Biochemist: Which surface of the target does this binder cover? The target is a DUF600 family protein from an unclassified Agarivorans, possibly just one domain of it, and the binder is a 72-residue minibinder.

Target: MDQNSVELLQKIFEIIDSDLSSKGFDYLRFEYSCLRWDGLGMKECSLTFHDDEGLHEDCSIEDHKIHFLFDDLHREMKDRGEDWKSCFIIFEQGKVKTRFGYEENPPPW

Starting binder: MRFSFRLNGDLHEIVSLDPDLTVEVALDFPDSIFITLKKKGSRRVYQIDKANVKSAEELAEIIEFLIRRFLQ

This is the structural model for those sequences.
Amino acid sequence: MDQNSVELLQKIFEIIDSDLSSKGFDYLRFEYSCLRWDGLGMKECSLTFHDDEGLHEDCSIEDHKIHFLFDDLHREMKDRGEDWKSCFIIFEQGKVKTRFGYEENPPPW
Amino acid sequence: MRFSFRLNGDLHEIVSLDPDLTVEVALDFPDSIFITLKKKGSRRVYQIDKANVKSAEELAEIIEFLIRRFLQ
């Protein structure tokens, strides 16, 4: 993965970490998903995280900024032949891992 | 819940029987519409290309479909 794409992923991680930390969460794991339907001109993002008290899915973060960063990431990667349809940013055990899916996502309905 | 939005001067209202559902629509971006669906510990954010939405009625149909998906 090229350096520009790594920097974009790091910016996305930093926003998620900053927003969770500012709300007082000492999270153990999070997963941030981005699903694209380019034929529909649509994207869905969601955050799931857990701490010592359990699973959380409801946290207001800077989602609009993250969506635009995913647009930049997709453009950068697509220009290099990587037209992903889904992206998962996973933090666990102190490490960040990213997974890309290239198969079309099922329709949102 | 009752939620209203205006697109190209057209006012539209969406009604849901779910009292815990929150719907937020952001129309002030040049190329995108953002829809946030939120209910008790669950949140999803959608970005839709503005060019793909021709009317307030079409946007309302999209939001209603997304609500059904969100609530299962």
């Amino acid at each position: 993965m090229d350096q520009n794409s790594v920097e974009l992923l790091q910016k996305i991680f930093e926003i998620i970490d900053s927003d969770l930390s500012s709300k007082g969460f000492d999270y153990l794991r999070f997963e941030y998903s981005c699903l694209r339907w380019d034929g529909l001109g649509m994207k869905e993002c969601s955050l799931t995280f857990h701490d010592d008290e359990g699973l959380h899915e409801d946290c207001s973060i800077e989602d609009h900024k993250i969506h635009f960063l995913f647009d930049d990431l997709h453009r950068e990667m697509k220009d290099r032949g990587e037209d992903w349809k889904s992206c998962f940013i996973i933090f666990e055990q102190g490490k960040v891992k990213t997974r890309f899916g290239y198969e079309e996502n099922p329709p949102p309905w | 819940m009752r939620f209203s939005f205006r697109l190209n001067g057209d006012l539209h209202e969406i009604v849901s029987l779910d009292p815990d559902l929150t719907v937020e629509v952001a129309l002030d971006f040049p190329d995108s519409i953002f829809i946030t669906l939120k209910k008790k510990g669950s949140r999803r954010v959608y970005q839709i290309d503005k060019a793909n939405v021709k009317s307030a009625e079409e946007l309302a149909e999209i939001i209603e479909f997304l609500i059904r998906r969100f609530l299962q």

Structural biologist: It covers the target strand from Gly41 to Ser46, the loop around Asp58, a helix running through Asp63, His64, His67 and Phe68, and the terminal Pro108 and Trp109. The binder's fifth strand pairs with that target strand. All structures here are predicted, and every binding outcome is computed from them rather than measured.

Biochemist: What happens with G41N? The binder's Gly41 sits in a loop, grazing target Glu57 and Asp58.

Structural biologist: It is predicted to be tolerated. Asn41 stays just as peripheral, and we keep the starting design.

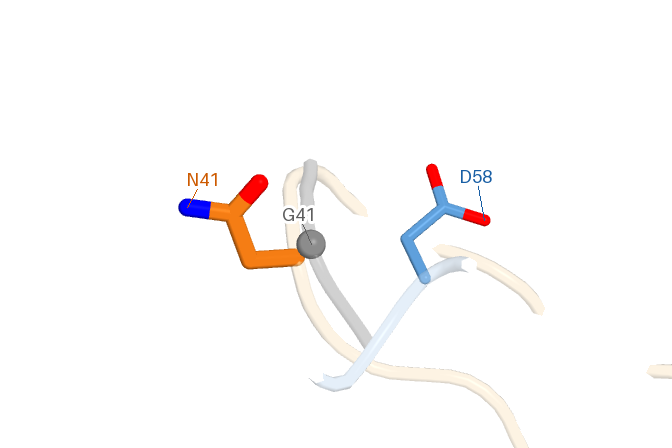
G41N beside target Asp58, with the old side chain in gray, the new in orange and target residues in blue. Each close-up shows one of several predicted models, with close polar atoms joined by dashes; the text counts only contacts that most of the models share.

Biochemist: And R43H with D49E, both on the pairing strand? Binder Arg43 forms a salt bridge with target Asp63 and contacts Cys59 and Ser60, while binder Asp49 pairs with the target's Gly41 backbone.

Structural biologist: Predicted affinity decreases sharply. Glu49 keeps the pairing, but His43 loses the salt bridge. Histidine is shorter and mostly uncharged, which may explain the drop, though the mutations aren't separated.

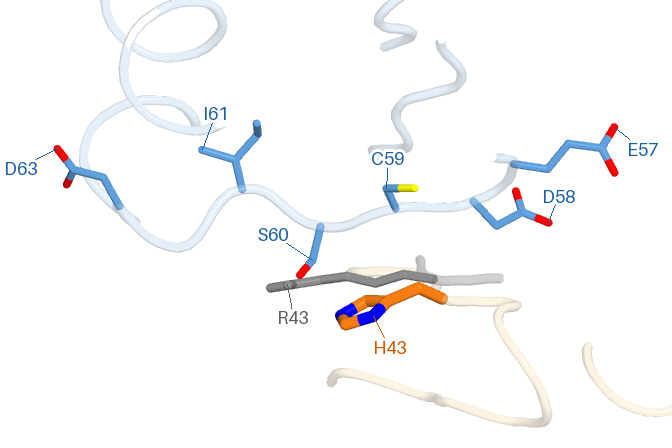
R43H with target residues Glu57 to Ile61 and Asp63.

Biochemist: How about Q47S? On the same strand, Gln47 hydrogen-bonds to target Lys43, His67 and Asp71.

Structural biologist: Predicted affinity increases, and this becomes the current lead. Ser47 gives up Asp71 but retains the backbone pairing and the hydrogen bonds to Lys43 and His67. Perhaps a short side chain makes them with less flexibility to surrender.

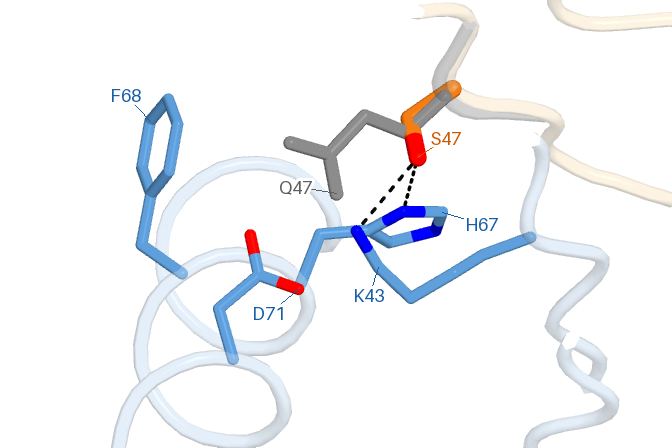
Q47S among target Lys43, His67, Phe68 and Asp71.

Biochemist: What of Y46K with D49L? Binder Tyr46 lies against target Glu44 and hydrogen-bonds to it, and Asp49 pairs with target Gly41.

Structural biologist: The pair is predicted to be severely damaging. The mutant cannot be placed reliably on the target, so its contacts are unknown. Losing the aromatic ring might matter, but either mutation could be responsible.

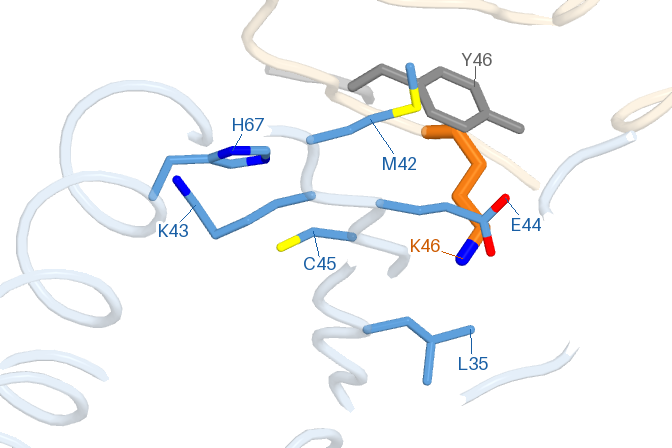
Y46K, laid onto the earlier design's pose, near target Met42, Lys43 and Glu44.

Biochemist: Suppose R43H comes with V45K? Arg43 reaches target Asp63, and binder Val45 pairs with target Cys45 while resting against Asp63 and His67.

Structural biologist: That mutant badly underperforms the current lead in silico. Lys45 hydrogen-bonds to the target's Ile61 backbone, but neither new residue contacts Asp63. Losing that acidic partner is a plausible cause.

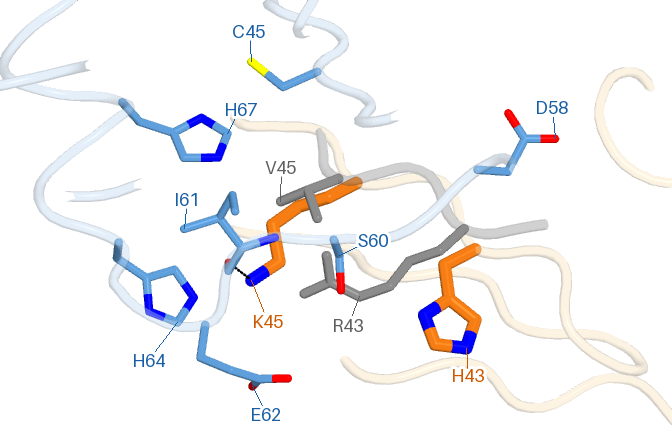
V45K and R43H near target Cys45, Asp58, Ser60, Ile61 and His67.

Biochemist: And the loop mutations G41N and N52Y? In the current lead, Gly41's backbone hydrogen-bonds to target Asp58, and Asn52 bonds to the backbone of target Leu40.

Structural biologist: Predicted affinity is essentially unchanged, so neither is kept. Asn41 loses its bond, while Tyr52 meets target Leu40 and Gly41 and bonds to the Asp38 backbone. The gains and losses may cancel.

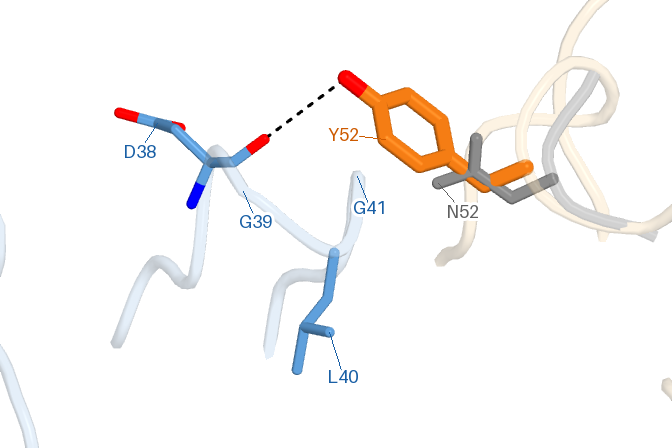
N52Y alongside target Asp38, Gly39, Leu40 and Gly41.

Biochemist: What does V45T do alone, where valine rests against target Asp63 and His67?

Structural biologist: It is predicted to destabilize the complex. Thr45 adds a hydrogen bond to Asp63, yet binder Lys38 and Gly41 lose their hold on target Asp58. A hydroxyl must shed water to enter this spot, so a nonpolar group may suit it better.

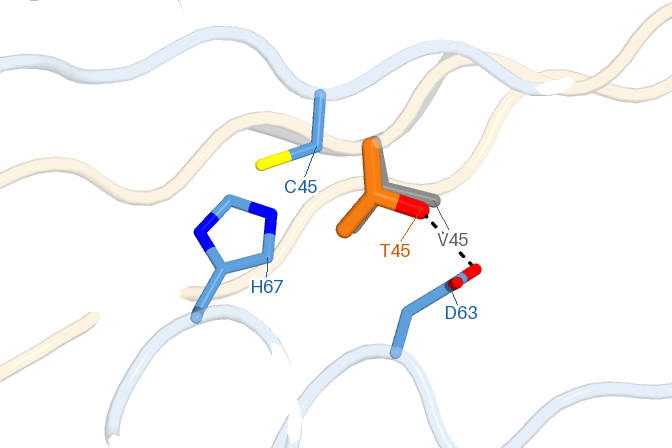
V45T with target Cys45, Asp63 and His67.

Biochemist: And A26G? Ala26, on the binder's third strand, only brushes target His64.

Structural biologist: Predicted affinity holds level, and the current lead stays. Gly26 has no persistent contact, suggesting the methyl group contributes little.

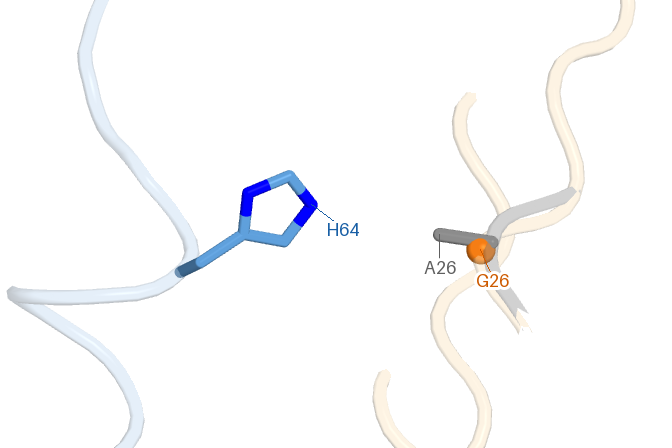
A26G near target His64.

Biochemist: What about R44A with V45A? Binder Arg44 lies across target Glu44 and Ser46, and Val45 meets Asp63 and His67.

Structural biologist: Predicted affinity decreases. Ala44 merely skims target Cys45, and Ala45 keeps its backbone pairing but no longer reaches His67. The smaller side chains probably cover too little surface, though I can't divide the blame.

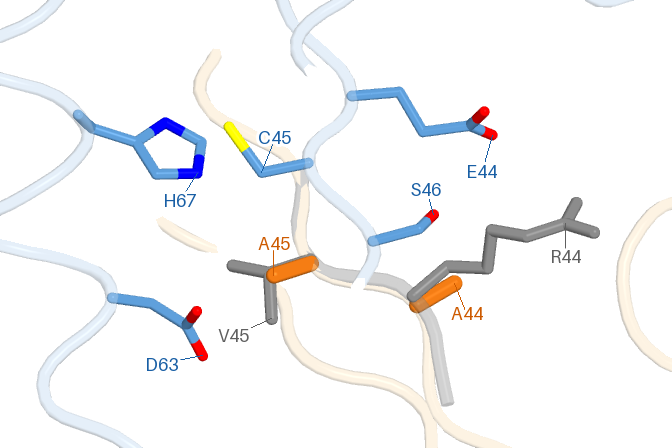
V45A and R44A with target Glu44, Cys45, Ser46, Asp63 and His67.

Biochemist: Does I62T matter? Ile62, in the binder's helix, has only glancing contact with target Met42.

Structural biologist: It is predicted to be tolerated, without displacing the current lead. Thr62 is equally marginal to the interface.

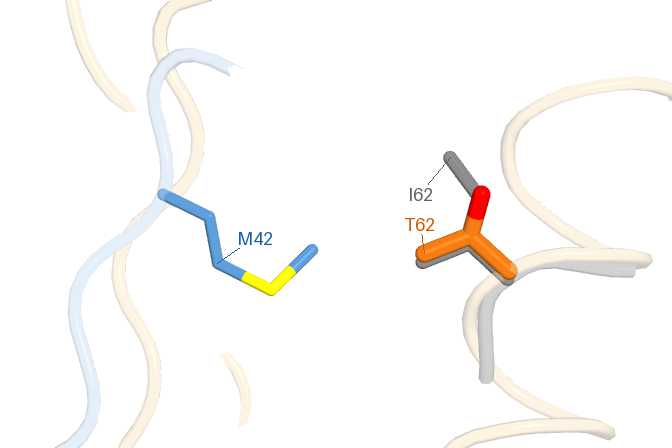
I62T near target Met42.

Biochemist: How do A26D and D49P fare? Ala26 brushes target His64, and Asp49 pairs with the target's Gly41 backbone.

Structural biologist: Together they are predicted to be advantageous, and both enter the current lead. Asp26 makes no lasting contact. Pro49, lacking an amide hydrogen, loses the pairing but still rests against Gly41, while binder Tyr46 gains contact with target Met42, and Asn52 with Leu40. Proline may stiffen the strand's end, but its effect isn't isolated.

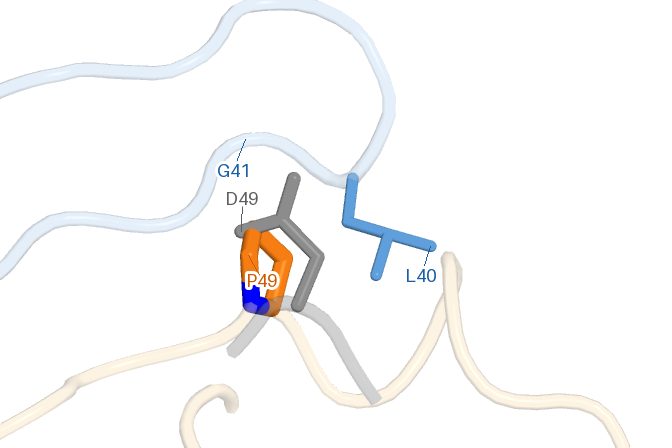
D49P beside target Leu40 and Gly41.

Biochemist: And R43N alone? Arg43 runs along target Glu57 to Ser60 and forms the salt bridge with Asp63.

Structural biologist: Predicted affinity decreases steeply. Asn43 still meets Cys59 and Ser60, but its backbone pairing shifts from Glu57 to Asp58 and the salt bridge disappears, as with histidine. Binder Arg44 gains salt bridges without rescuing the mutant. I infer that position 43 needs arginine's reach and charge.

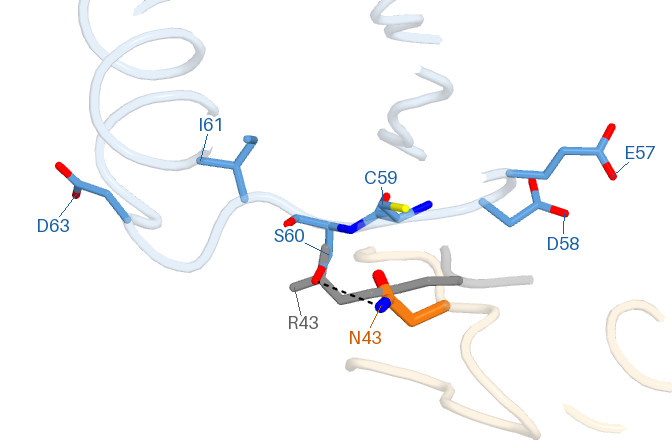
R43N with target Glu57 to Ile61 and Asp63.

Biochemist: What about Y46F with F65M? Tyr46 covers target Met42 and Glu44, hydrogen-bonding to the latter, and Phe65 in the binder's helix meets target Pro108 and Trp109.

Structural biologist: The mutant matches the current lead in silico and isn't adopted. Phe46 covers the same residues without the hydrogen bond, and Met65 retains only Trp109. The tyrosine's ring may matter more than its hydroxyl.

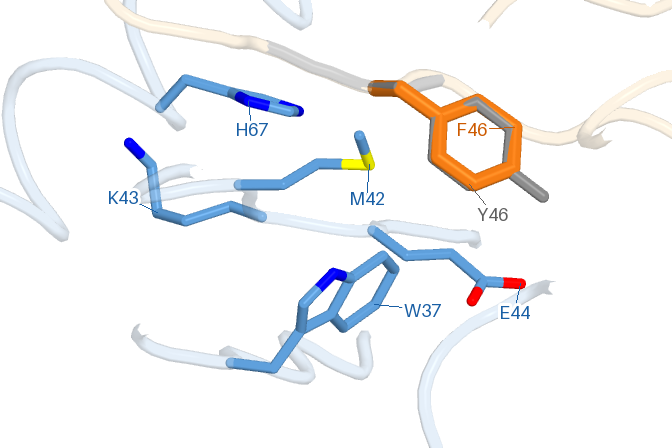
Y46F near target Trp37, Met42, Lys43, Glu44 and His67.

Biochemist: And N52D with L66F? Asn52 bonds to the backbone of target Leu40, and helical Leu66 touches target Met42 and Pro108.

Structural biologist: They are predicted to destabilize the complex. Asp52 loses the bond, and Phe66 loses Pro108. Aspartate cannot normally donate a hydrogen bond as asparagine does, which may contribute.

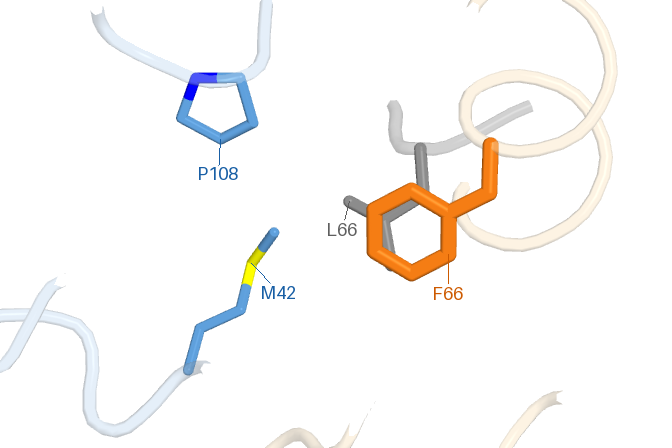
L66F with target Met42 and Pro108.

Biochemist: What of F29M with S42V? Phe29, in a binder loop, leans against target His64 and Phe68, while binder Ser42 skirts Glu57 and Asp58.

Structural biologist: This mutant underperforms in silico. Both new residues keep the same neighbors, so the local contacts don't explain it, although hydrogen bonds to target Asp58 and His67 disappear elsewhere.

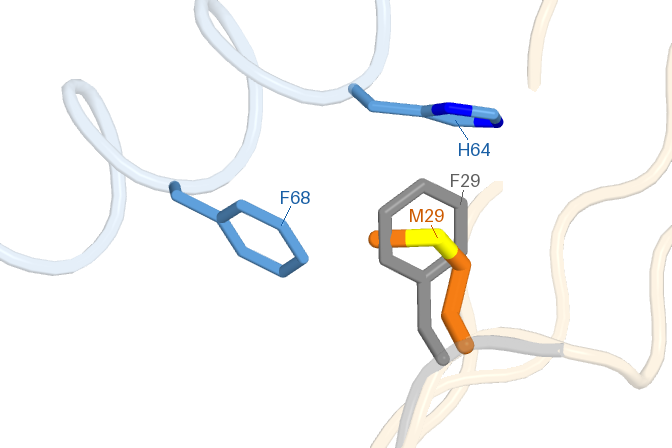
F29M against target His64 and Phe68.

Biochemist: And K38P with F65Q? Lys38, on the binder's fourth strand, contacts target Asp58 and bonds to its backbone; Phe65 meets Pro108 and Trp109.

Structural biologist: The combination is predicted to be damaging. Pro38 leaves the interface, and Gln65 touches only Trp109. Proline could distort the strand, or polar glutamine could be a poor partner for tryptophan.

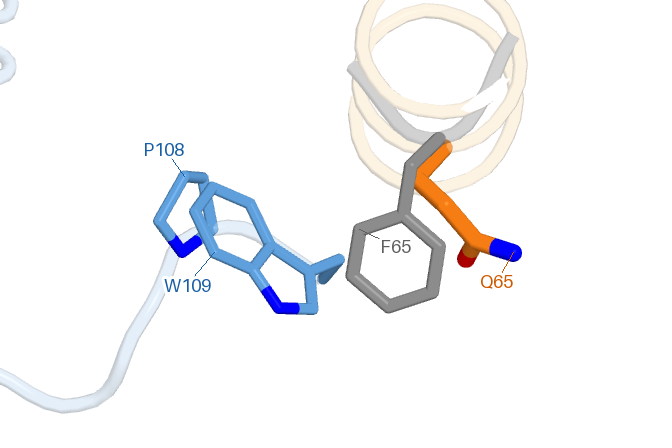
F65Q beside target Pro108 and Trp109.

Biochemist: How about R44S with P49T? Arg44 spans target Glu44 and Ser46, and Pro49 rests against target Gly41.

Structural biologist: Predicted affinity hardly moves, and the current lead stands. Ser44 hydrogen-bonds to Ser46, and Thr49 pairs with the backbone of target Leu40 and Gly41. Those bonds may offset the lost packing.

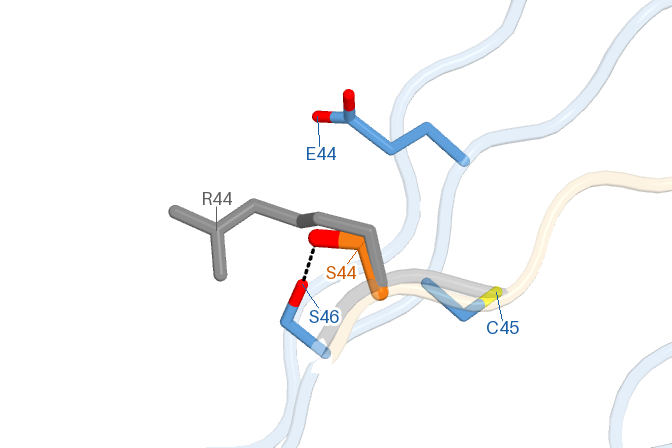
R44S with target Glu44, Cys45 and Ser46.

Biochemist: And S42K, where serine skirts target Glu57 and Asp58?

Structural biologist: It is predicted to be neutral and isn't kept. Lys42 remains at the fringe, with no salt bridge, so nearby acids alone seem not to reward a positive charge.

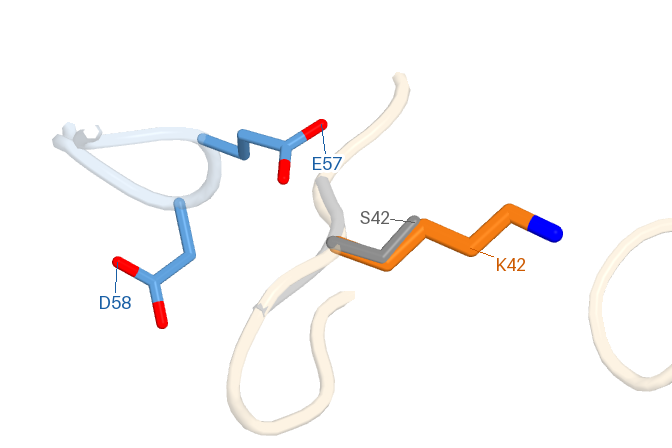
S42K near target Glu57 and Asp58.

Biochemist: What about F3V with F65L? Phe3, on the binder's first strand, has no regular target contact, and Phe65 meets Pro108 and Trp109.

Structural biologist: They are predicted to stabilize the complex, and both join the current lead. Val3 stays away from the target, and Leu65 keeps only Trp109, as methionine and glutamine did. The contacts don't explain the gain, and neither mutation can take sole credit.

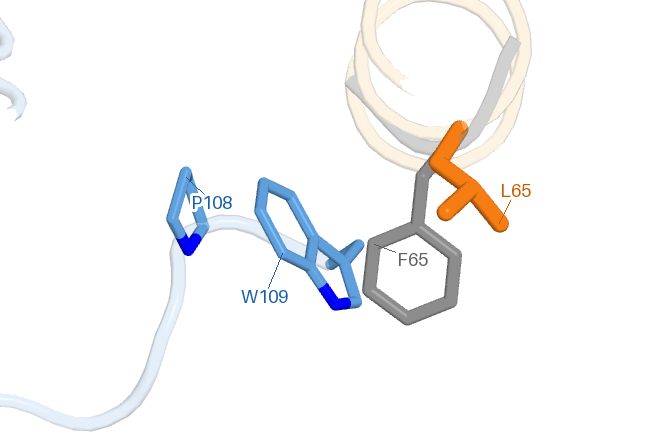
F65L beside target Pro108 and Trp109.

Biochemist: Which design comes out best overall?

Structural biologist: That one, carrying F3V, A26D, Q47S, D49P and F65L. It far outperforms the starting design in silico, with a confidently predicted interface.

Final binder: MRVSFRLNGDLHEIVSLDPDLTVEVDLDFPDSIFITLKKKGSRRVYSIPKANVKSAEELAEIIELLIRRFLQ

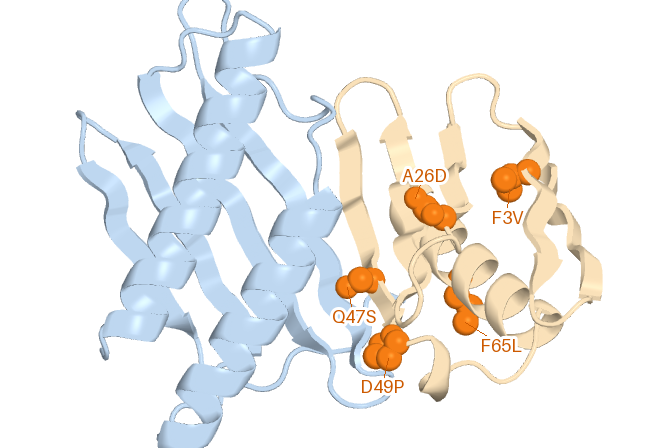
The final complex, with the target pale blue, the binder pale orange and side chains that differ from the start as orange spheres.

Biochemist: So what does this target want from a binder?

Structural biologist: The predictions favor a strand paired with the target's Lys43 and Cys45. On that binder strand, they favor arginine at 43 reaching target Asp63, nonpolar valine at 45 against His67, an aromatic ring at 46 over Met42 and Glu44, and small, polar serine at 47. Proline or threonine fits at 49.

Around it, the best design keeps Phe29 and Phe34 against target His64 and Phe68, Lys38 at Asp58, Asn52 at Leu40, and leucines at 65 and 66 by Trp109, though none of these is tested alone. Binder positions 26, 41 and 62 look permissive.

Above all, the predictions argue against shortening or neutralizing Arg43, and then against making position 45 polar. Lysine at 46 and proline at 38 also warrant caution, though each appears only alongside another mutation.